Engineer: A loop methionine sits at the heart of this site on our target, a Rieske domain-containing protein from candidate-phyla bacteria.

The target sequence is: MHDARASGGGDRGSPPGDGDALAVHDGPPPRLRLQGGDVSRRRVARLEDLPAGQPTLVETEGARVVLSRVNDDVFACSDECAHQGGPLSEGRLAGTRLTCPWHGWMYDLKSGTCLMPSRGGPVVTYPVTIEAGEVWIEVP

The starting antibody Fv is: VH: QVQLVQSGAEVKKPGASVKVSCKASGYTFTDTLMHWVRQAPGQGLEWMGYIFPKDGDTKYNEKFKGKATMTSDTSASTAYMELSSLRSDDTAVYYCARGGEGDYNTFAYWGQGTTVTVSS VL: DIVMTQSPSTLSASVGDRVTITCKASQSVDNYLAWYQQKPGKAPKLLISDASTLQSGVPSRFSGSGSGTEFTLTISSLQPDDFATYFCQQSYSTPFTFGQGTKLEIK

The two are predicted to dock like this:
């Protein structure tokens, strides 16, 4: 049985209204390629502005992305919990594990894999690079 | 062989506190969650919460917030649960429990239980 | 909280009987459902995980089925060692919750 997997688009319901969604989307993202598999690199934050050990919501061109700083590393994932769409930006970060506030599903941010429950579906992750203190992510 | 060995039975007066220990062996203590489960006399099982010994992260069942405090000592491979301001309805058997390999949420391994009796 | 309701509360049966215990969830838990056996004075023993996955060392007369909101534990031919109380547990959503238990008495 084949199904349409249109769940990749983030739910853009009401923003949480906190200041964690910083105005870090300065201008259009740089284009990395001219065609085929178009991937946009987007500058979404300054590393120094990300609180360690806390998830930070950023919004960039129709995507709600959670940045999680662990020491000088940053991990990026969708704000949408794979379970029932709970807001991962309001979750609890411990090490590289992010726990959804709604039902307690826990994710490994390195892989997006659901750790608890162990057979839960993964969360969408985005590649991160840090250049001169700026945090860049790759979004389709 | 995974083993969870708990501290012995406790008799306490109302208002006291008690700290139950759970010593783990046969696996890497920091690799998985330790859960606590309560069973009042003649009653069913209630999940109290967990601790992740690697970093001390905890999740409590709301029913036990303010009553239970879960900690661990990684050098001793031992988890602890402290119950404060004891009342007679805290009388129960308290279990530590661990999931099976790759499964944090279904409890393949249990301690033998620690009976806490609260009476005047 | 997801409420887990077991039936019956007490079940009397003879050696050799087929026994079925039911567990209902107040909302879907997919297949994140476990069954435990507990004998007096002992810790619970995990029998079945993921609704139907039999644990190592558990006799094959035990089986589980169901998904969503309704689950069953079946013992195909009851043995004297099966006298115990049985609990279901959902692991879909915190707080994790158990059914109230089914006491199986061997007559």
């Amino acid at each position: 049985m084949h199904d349409a997997r249109a769940s990749g688009g983030g739910d853009r319901g009401s923003p949480p209204g906190d200041g964690d969604a910083l105005a870090v989307h300065d201008g259009p993202p740089p284009r990395l390629r001219l065609q085929g598999g178009d991937v946009s690199r987007r500058r979404v934050a300054r590393l120094e502005d990300l609180p360690a050990g806390q998830p930070t919501l950023v919004e960039t061109e129709g995507a709600r992305v959670v940045l999680s700083r662990v020491n000088d590393d940053v991990f990026a994932c969708s704000d949408e919990c794979a379970h029932q769409g709970g807001p991962l930006s309001e979750g609890r970060l411990a090490g590289t594990r992010l726990t959804c506030p709604w039902h307690g599903w826990m994710y490994d941010l390195k892989s997006g894999t659901c750790l608890m429950p162990s057979r839960g579906g993964p969360v969408v992750t985005y590649p991160v690079t840090i250049e001169a203190g700026e945090v860049w992510i790759e979004v389709p | 062989q995974v083993q969870l060995v708990q501290s012995g039975a406790e008799v306490k007066k109302p208002g006291a506190s008690v700290k139950v220990s759970c010593k783990a062996s046969g696996y890497t203590f920091t690799d998985t969650l330790m859960h606590w489960v309560r069973q009042a006399p003649g009653q069913g099982l209630e999940w109290m919460g967990y601790i992740f010994p690697k970093d001390g992260d905890t999740k409590y069942n709301e029913k036990f917030k303010g009553k239970a405090t879960m900690t661990s000592d990684t050098s001793a491979s031992t988890a602890y649960m402290e119950l404060s301001s004891l009342r007679s309805d805290d009388t129960a058997v308290y279990y530590c429990a661990r999931g099976g390999e790759g499964d944090y949420n279904t409890f393949a391994y249990w301690g033998q239980g620690t009976t806490v009796t609260v009476s005047s | 909280d997801i409420v887990m309701t077991q039936s019956p509360s007490t079940l009397s049966a003879s050696v050799g009987d087929r026994v079925t215990i039911t567990c209902k969830a107040s909302q879907s838990v997919d297949n994140y459902l476990a069954w435990y056996q507990q004998k007096p004075g002992k810790a619970p023993k995990l029998l079945i995980s993921d609704a139907s996955t039999l644990q190592s060392g558990v006799p094959s007369r035990f089986s589980g089925s169901g998904s969503g909101t309704e689950f069953t534990l079946t013992i195909s031919s009851l043995q004297p060692d099966d006298f115990a109380t049985y609990f279901c547990q959902q692991s879909y959503s915190t707080p994790f919750t158990f059914g109230q238990g089914t006491k199986l008495e061997i007559k």

Analyst: That is target Met116, numbering sequentially along each chain rather than by an antibody scheme. All structures here are computed, so every binding effect is a prediction, not a measurement.

Engineer: Tell me whether alanine in place of heavy-chain Thr58 leaves binding better or worse than the start.

Analyst: Neither; predicted binding looks about equal. Either residue at this CDR-H2 position only grazes target Arg92, so little seems at stake. The start remains the baseline.

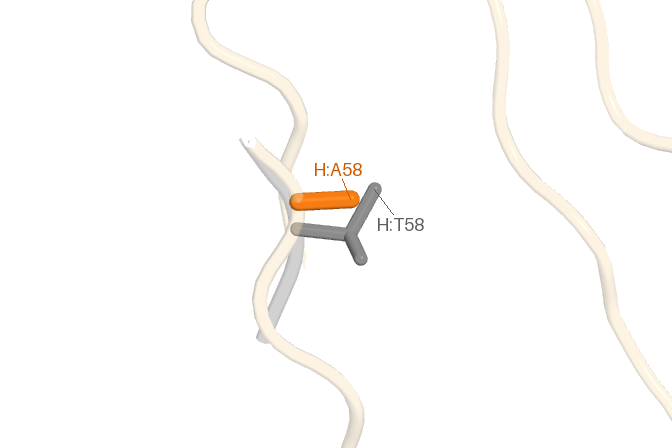
Alanine (orange) in place of heavy-chain Thr58 (gray), with no target residue near enough to appear in blue. Dashes in these pictures mark polar contacts in a single prediction; the description keeps to bonds found in a majority of the models.

Engineer: Would arginine in place of light-chain Thr94 hurt the binder's grip?

Analyst: Yes, it is predicted to weaken binding greatly. This CDR-L3 threonine hydrogen-bonds to the backbone of target His103. The variant cannot be placed reliably, perhaps because arginine is too long for so close an approach.

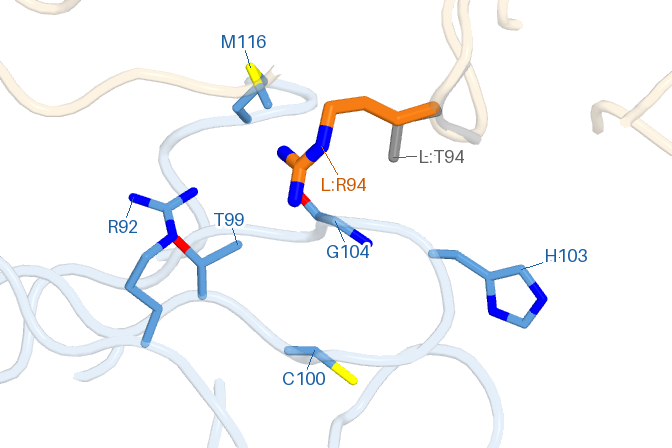
Arginine in place of light-chain Thr94, overlaid on the baseline pose near target Thr99, His103 and Gly104.

Engineer: Could asparagine in place of heavy-chain Asp57 cost some grip?

Analyst: Yes, the modelled grip loosens sharply. The CDR-H2 aspartate forms a salt bridge with target Arg92 and rests against Ala94. Asparagine is similar in size but neutral, and yields no dependable pose, suggesting that the charge matters.

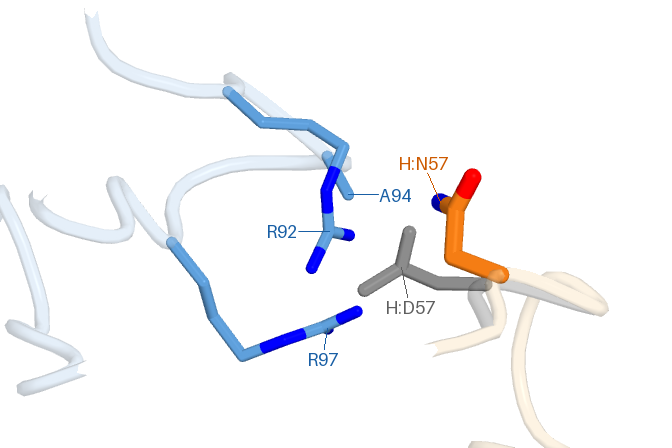
Asparagine in place of heavy-chain Asp57, overlaid on the baseline pose near target Arg92, Ala94 and Arg97.

Engineer: Rate arginine in place of heavy-chain Asp57 as positive, negative or null for affinity.

Analyst: Strongly negative, the prediction says. Its pose is uncertain, but a positive side chain would presumably repel target Arg92, which aspartate attracts.

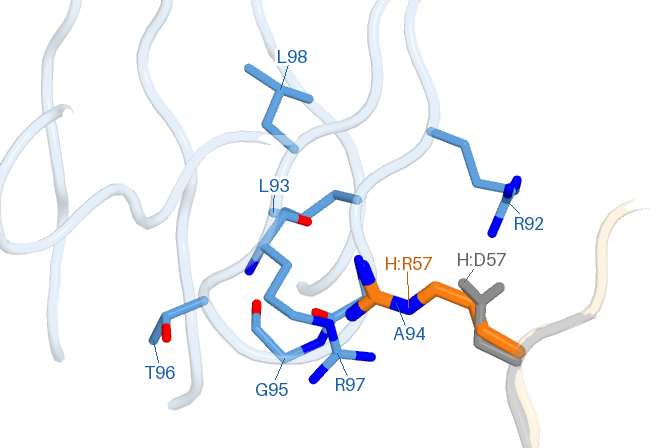
Arginine in place of heavy-chain Asp57, overlaid on the baseline pose near target Arg92, Ala94 and Arg97.

Engineer: Does leucine in place of heavy-chain Phe52 undermine what the baseline does well?

Analyst: Yes, it severely undermines predicted binding. The CDR-H2 ring lies against target Arg97, and aromatic faces suit arginine's flat, charged end. Leucine gives no trustworthy pose, so hydrophobicity alone appears insufficient.

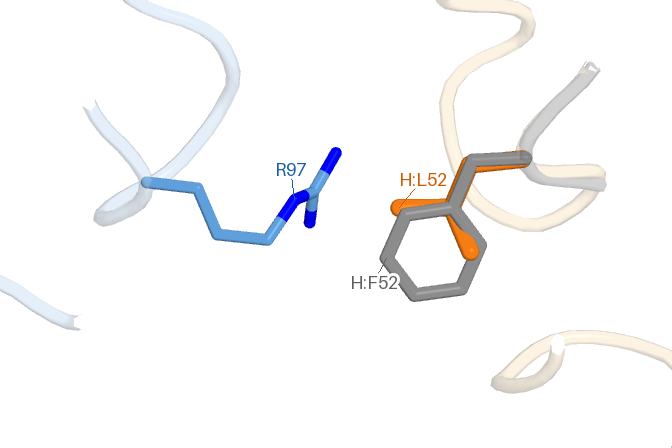
Leucine in place of heavy-chain Phe52, overlaid on the baseline pose beside target Arg97.

Engineer: Is binding better or worse with alanine in place of heavy-chain Gly102?

Analyst: Worse, as computed. This CDR-H3 glycine only brushes target Ser118, and the variant's placement is unsure, so contacts don't explain it. The loop may need glycine's backbone freedom.

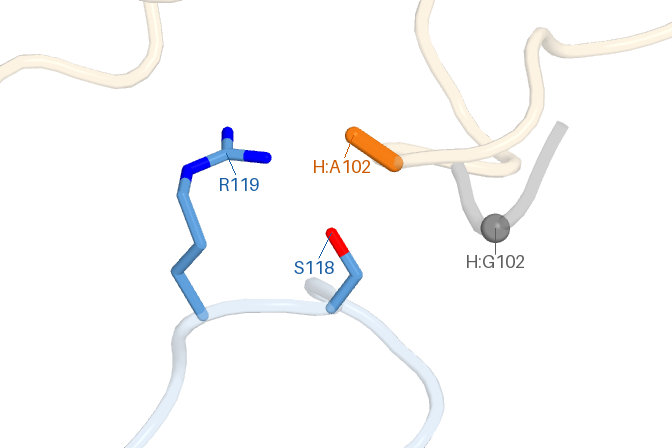
Alanine in place of heavy-chain Gly102, overlaid on the baseline pose near target Ser118 and Arg119.

Engineer: Would glutamine in place of heavy-chain Phe52 hurt the grip?

Analyst: Yes, much weaker binding is expected. No reliable pose emerges. A polar amide apparently replaces the ring against target Arg97 no better than leucine does.

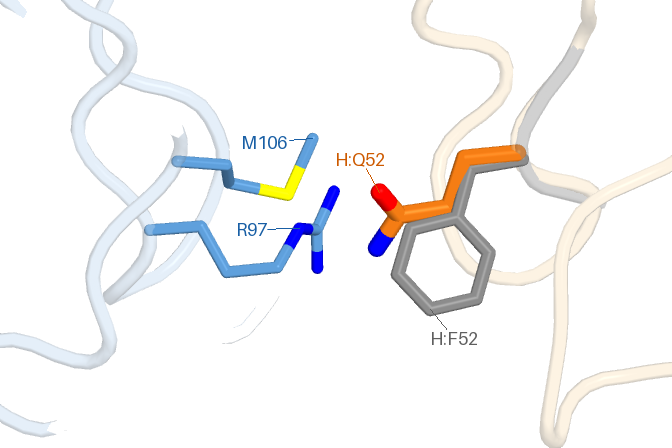
Glutamine in place of heavy-chain Phe52, overlaid on the baseline pose near target Arg97 and Met106.

Engineer: Could serine in place of heavy-chain Asp55 loosen the hold?

Analyst: Yes, the predicted hold loosens greatly. This CDR-H2 aspartate makes a salt bridge with target Arg97. Short, neutral serine cannot supply that pairing, which may be why its pose is unresolved.

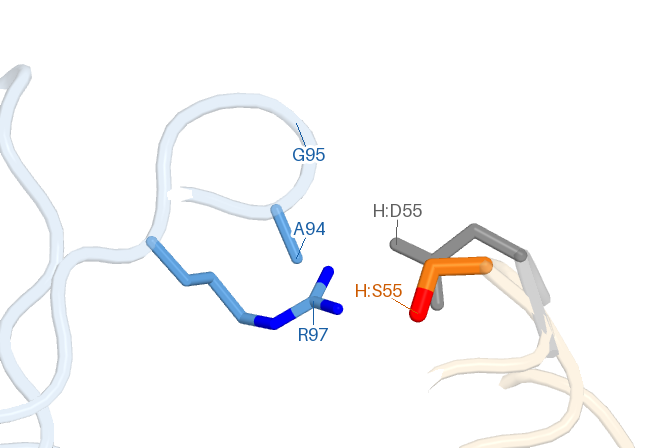
Serine in place of heavy-chain Asp55, overlaid on the baseline pose near target Ala94, Gly95 and Arg97.

Engineer: How do you rate valine in place of light-chain Phe96 for affinity?

Analyst: Negative, by prediction. The CDR-L3 phenylalanine presses against target Met116. Valine probably falls short of that methionine, though the variant has no dependable pose to show it.

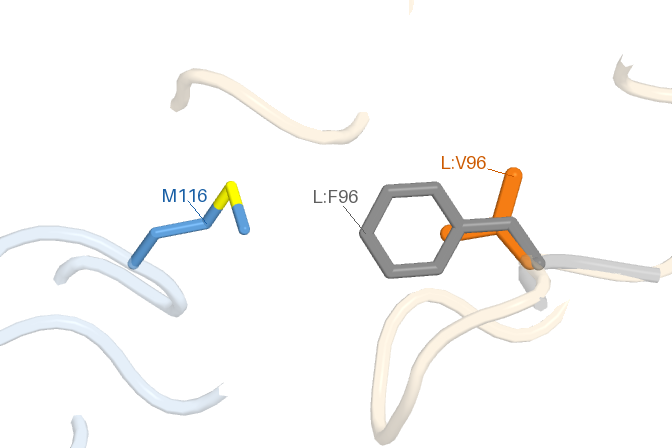
Valine in place of light-chain Phe96, overlaid on the baseline pose beside target Met116.

Engineer: Does aspartate in place of heavy-chain Asn105 undermine the baseline?

Analyst: No, it builds on it, with a large predicted gain. This CDR-H3 position keeps its contacts with target Met116 and Pro117 and adds a hydrogen bond to the Ser118 backbone. A carboxylate is a strong acceptor, which plausibly secures that loop without extra bulk. This variant becomes the baseline.

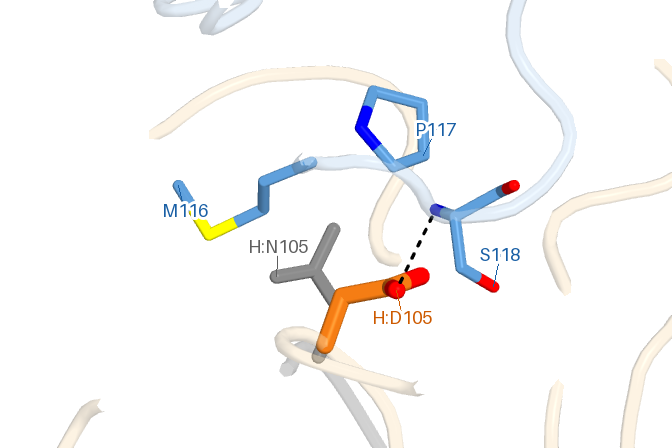
Aspartate in place of heavy-chain Asn105, with target Met116, Pro117 and Ser118.

Engineer: Tell me whether glycine in place of light-chain Ser91 binds better or worse than that baseline.

Analyst: Far worse, as modelled. Both residues merely skim target Pro117 from CDR-L3, but heavy-chain Asp105 loses its packing against target Met116, and light-chain Tyr32 against target Trp105. Serine may help hold the surrounding loops in shape.

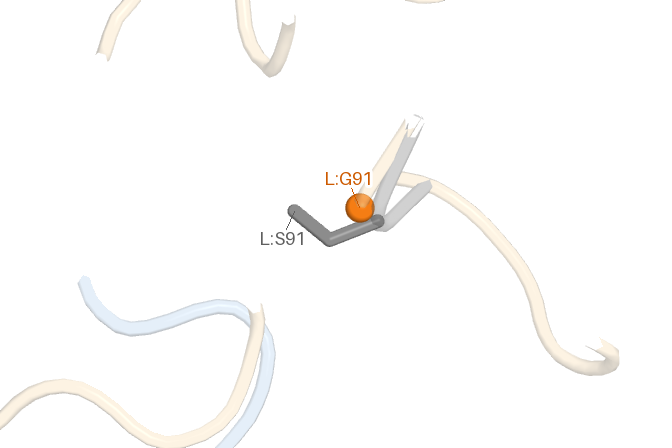
Glycine in place of light-chain Ser91, with no target residue close enough to draw.

Engineer: Would aspartate in place of heavy-chain Phe52 hurt binding?

Analyst: Yes, predicted binding falls steeply. The new aspartate forms a salt bridge with target Arg97, but heavy-chain Asp55 loses its own. Elsewhere, heavy-chain Leu33 and Asp55 gain contact with target Met106 and Ala94 respectively, and heavy-chain Tyr104 hydrogen-bonds to Arg97. These gains apparently cannot repay the loss of the ring.

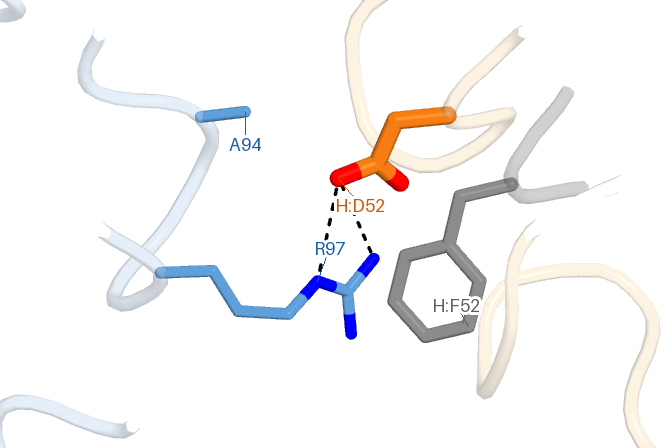
Aspartate in place of heavy-chain Phe52, with target Ala94 and Arg97.

Engineer: Could leucine in place of light-chain Tyr32 cost some grip?

Analyst: Yes, the computed grip loosens. The CDR-L1 tyrosine spans target Trp105, Pro117 and Arg119, and hydrogen-bonds to the Arg119 backbone. Leucine retains only Pro117, and light-chain Tyr92 also stops packing against Trp105. That surface seems to need a broad ring.

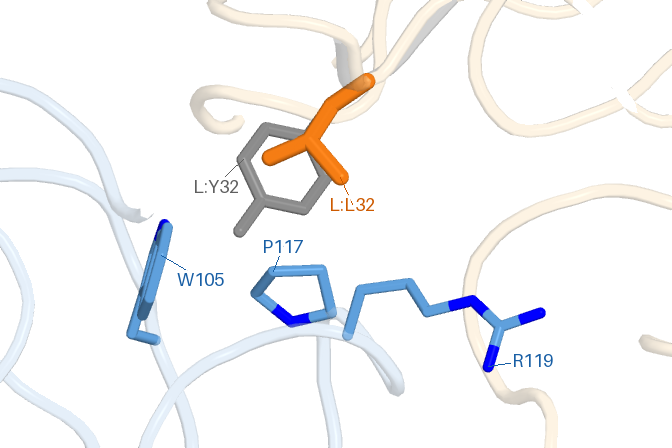
Leucine in place of light-chain Tyr32, with the old binder overlaid on the new pose near target Trp105, Pro117 and Arg119.

Engineer: Rate glutamate in place of light-chain Tyr92 as positive, negative or null.

Analyst: Positive for predicted affinity. Like tyrosine, this CDR-L3 glutamate touches and hydrogen-bonds to target His83, while its backbone bonds to target Trp105. It gives up a hydrogen bond to target Gln84 and the packing against Trp105, and the pose shifts. The contacts alone don't explain the gain. The substitution joins the baseline.

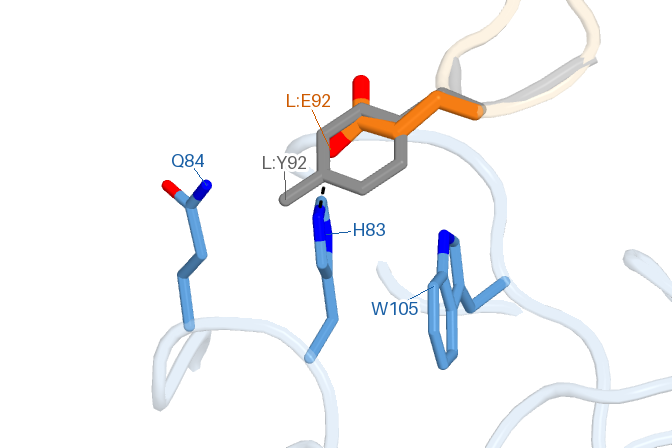
Glutamate in place of light-chain Tyr92, with target His83, Gln84 and Trp105.

Engineer: Does serine in place of heavy-chain Asp105 undermine this baseline?

Analyst: Yes, this trial is predicted to bind worse. Serine still meets target Met116, but the Pro117 contact and Ser118 backbone bond disappear, and the pose moves. Taken with asparagine, this suggests that both reach and charge count, so aspartate stays.

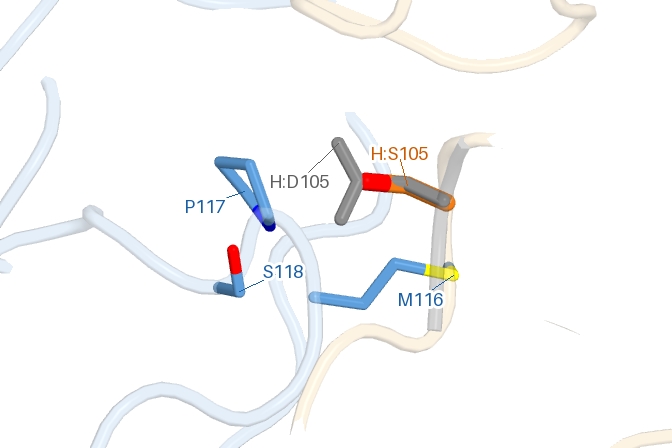
Serine in place of heavy-chain Asp105, with the old binder overlaid on the new pose near target Met116, Pro117 and Ser118.

Engineer: Which design comes out best overall?

Analyst: The one with aspartate in place of heavy-chain Asn105 and glutamate in place of light-chain Tyr92. It is predicted to bind far better than the start, and its interface is modelled with confidence.

Its sequence is: VH: QVQLVQSGAEVKKPGASVKVSCKASGYTFTDTLMHWVRQAPGQGLEWMGYIFPKDGDTKYNEKFKGKATMTSDTSASTAYMELSSLRSDDTAVYYCARGGEGDYDTFAYWGQGTTVTVSS VL: DIVMTQSPSTLSASVGDRVTITCKASQSVDNYLAWYQQKPGKAPKLLISDASTLQSGVPSRFSGSGSGTEFTLTISSLQPDDFATYFCQQSESTPFTFGQGTKLEIK

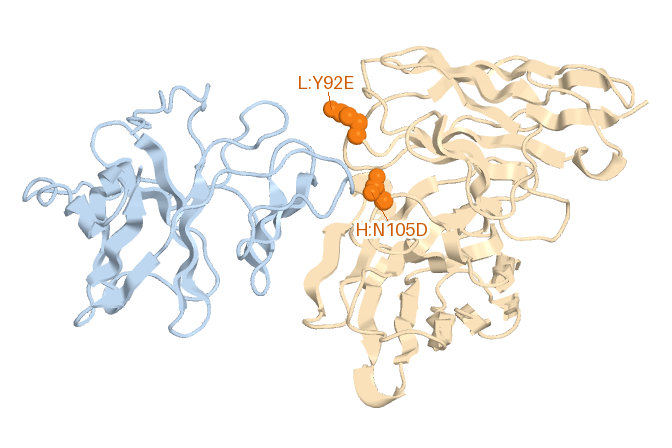
The final complex, with the target pale blue, the binder pale orange and side chains that differ from the start as orange spheres.

Engineer: What does this target want from a binder?

Analyst: The predictions favor acids at heavy-chain 55 and 57, facing target Arg97 and Arg92, with an aromatic ring at heavy-chain 52 against Arg97. Along the target loop from Met116 to Arg119, they favor aspartate at heavy-chain 105 and rings at light-chain 32 and 96. Glutamate at light-chain 92 suits target His83, and threonine at light-chain 94 suits the target His103 backbone. Heavy-chain Tyr50 and Tyr104 also flank Met116, and light-chain Asp50 pairs with Arg119, though no trial tests them.

The predictions argue against neutralizing or reversing the heavy-chain acids, trading the favored rings for nonaromatic side chains, or putting arginine at light-chain 94. They also favor keeping heavy-chain Gly102 and light-chain Ser91, even though both hardly meet the target.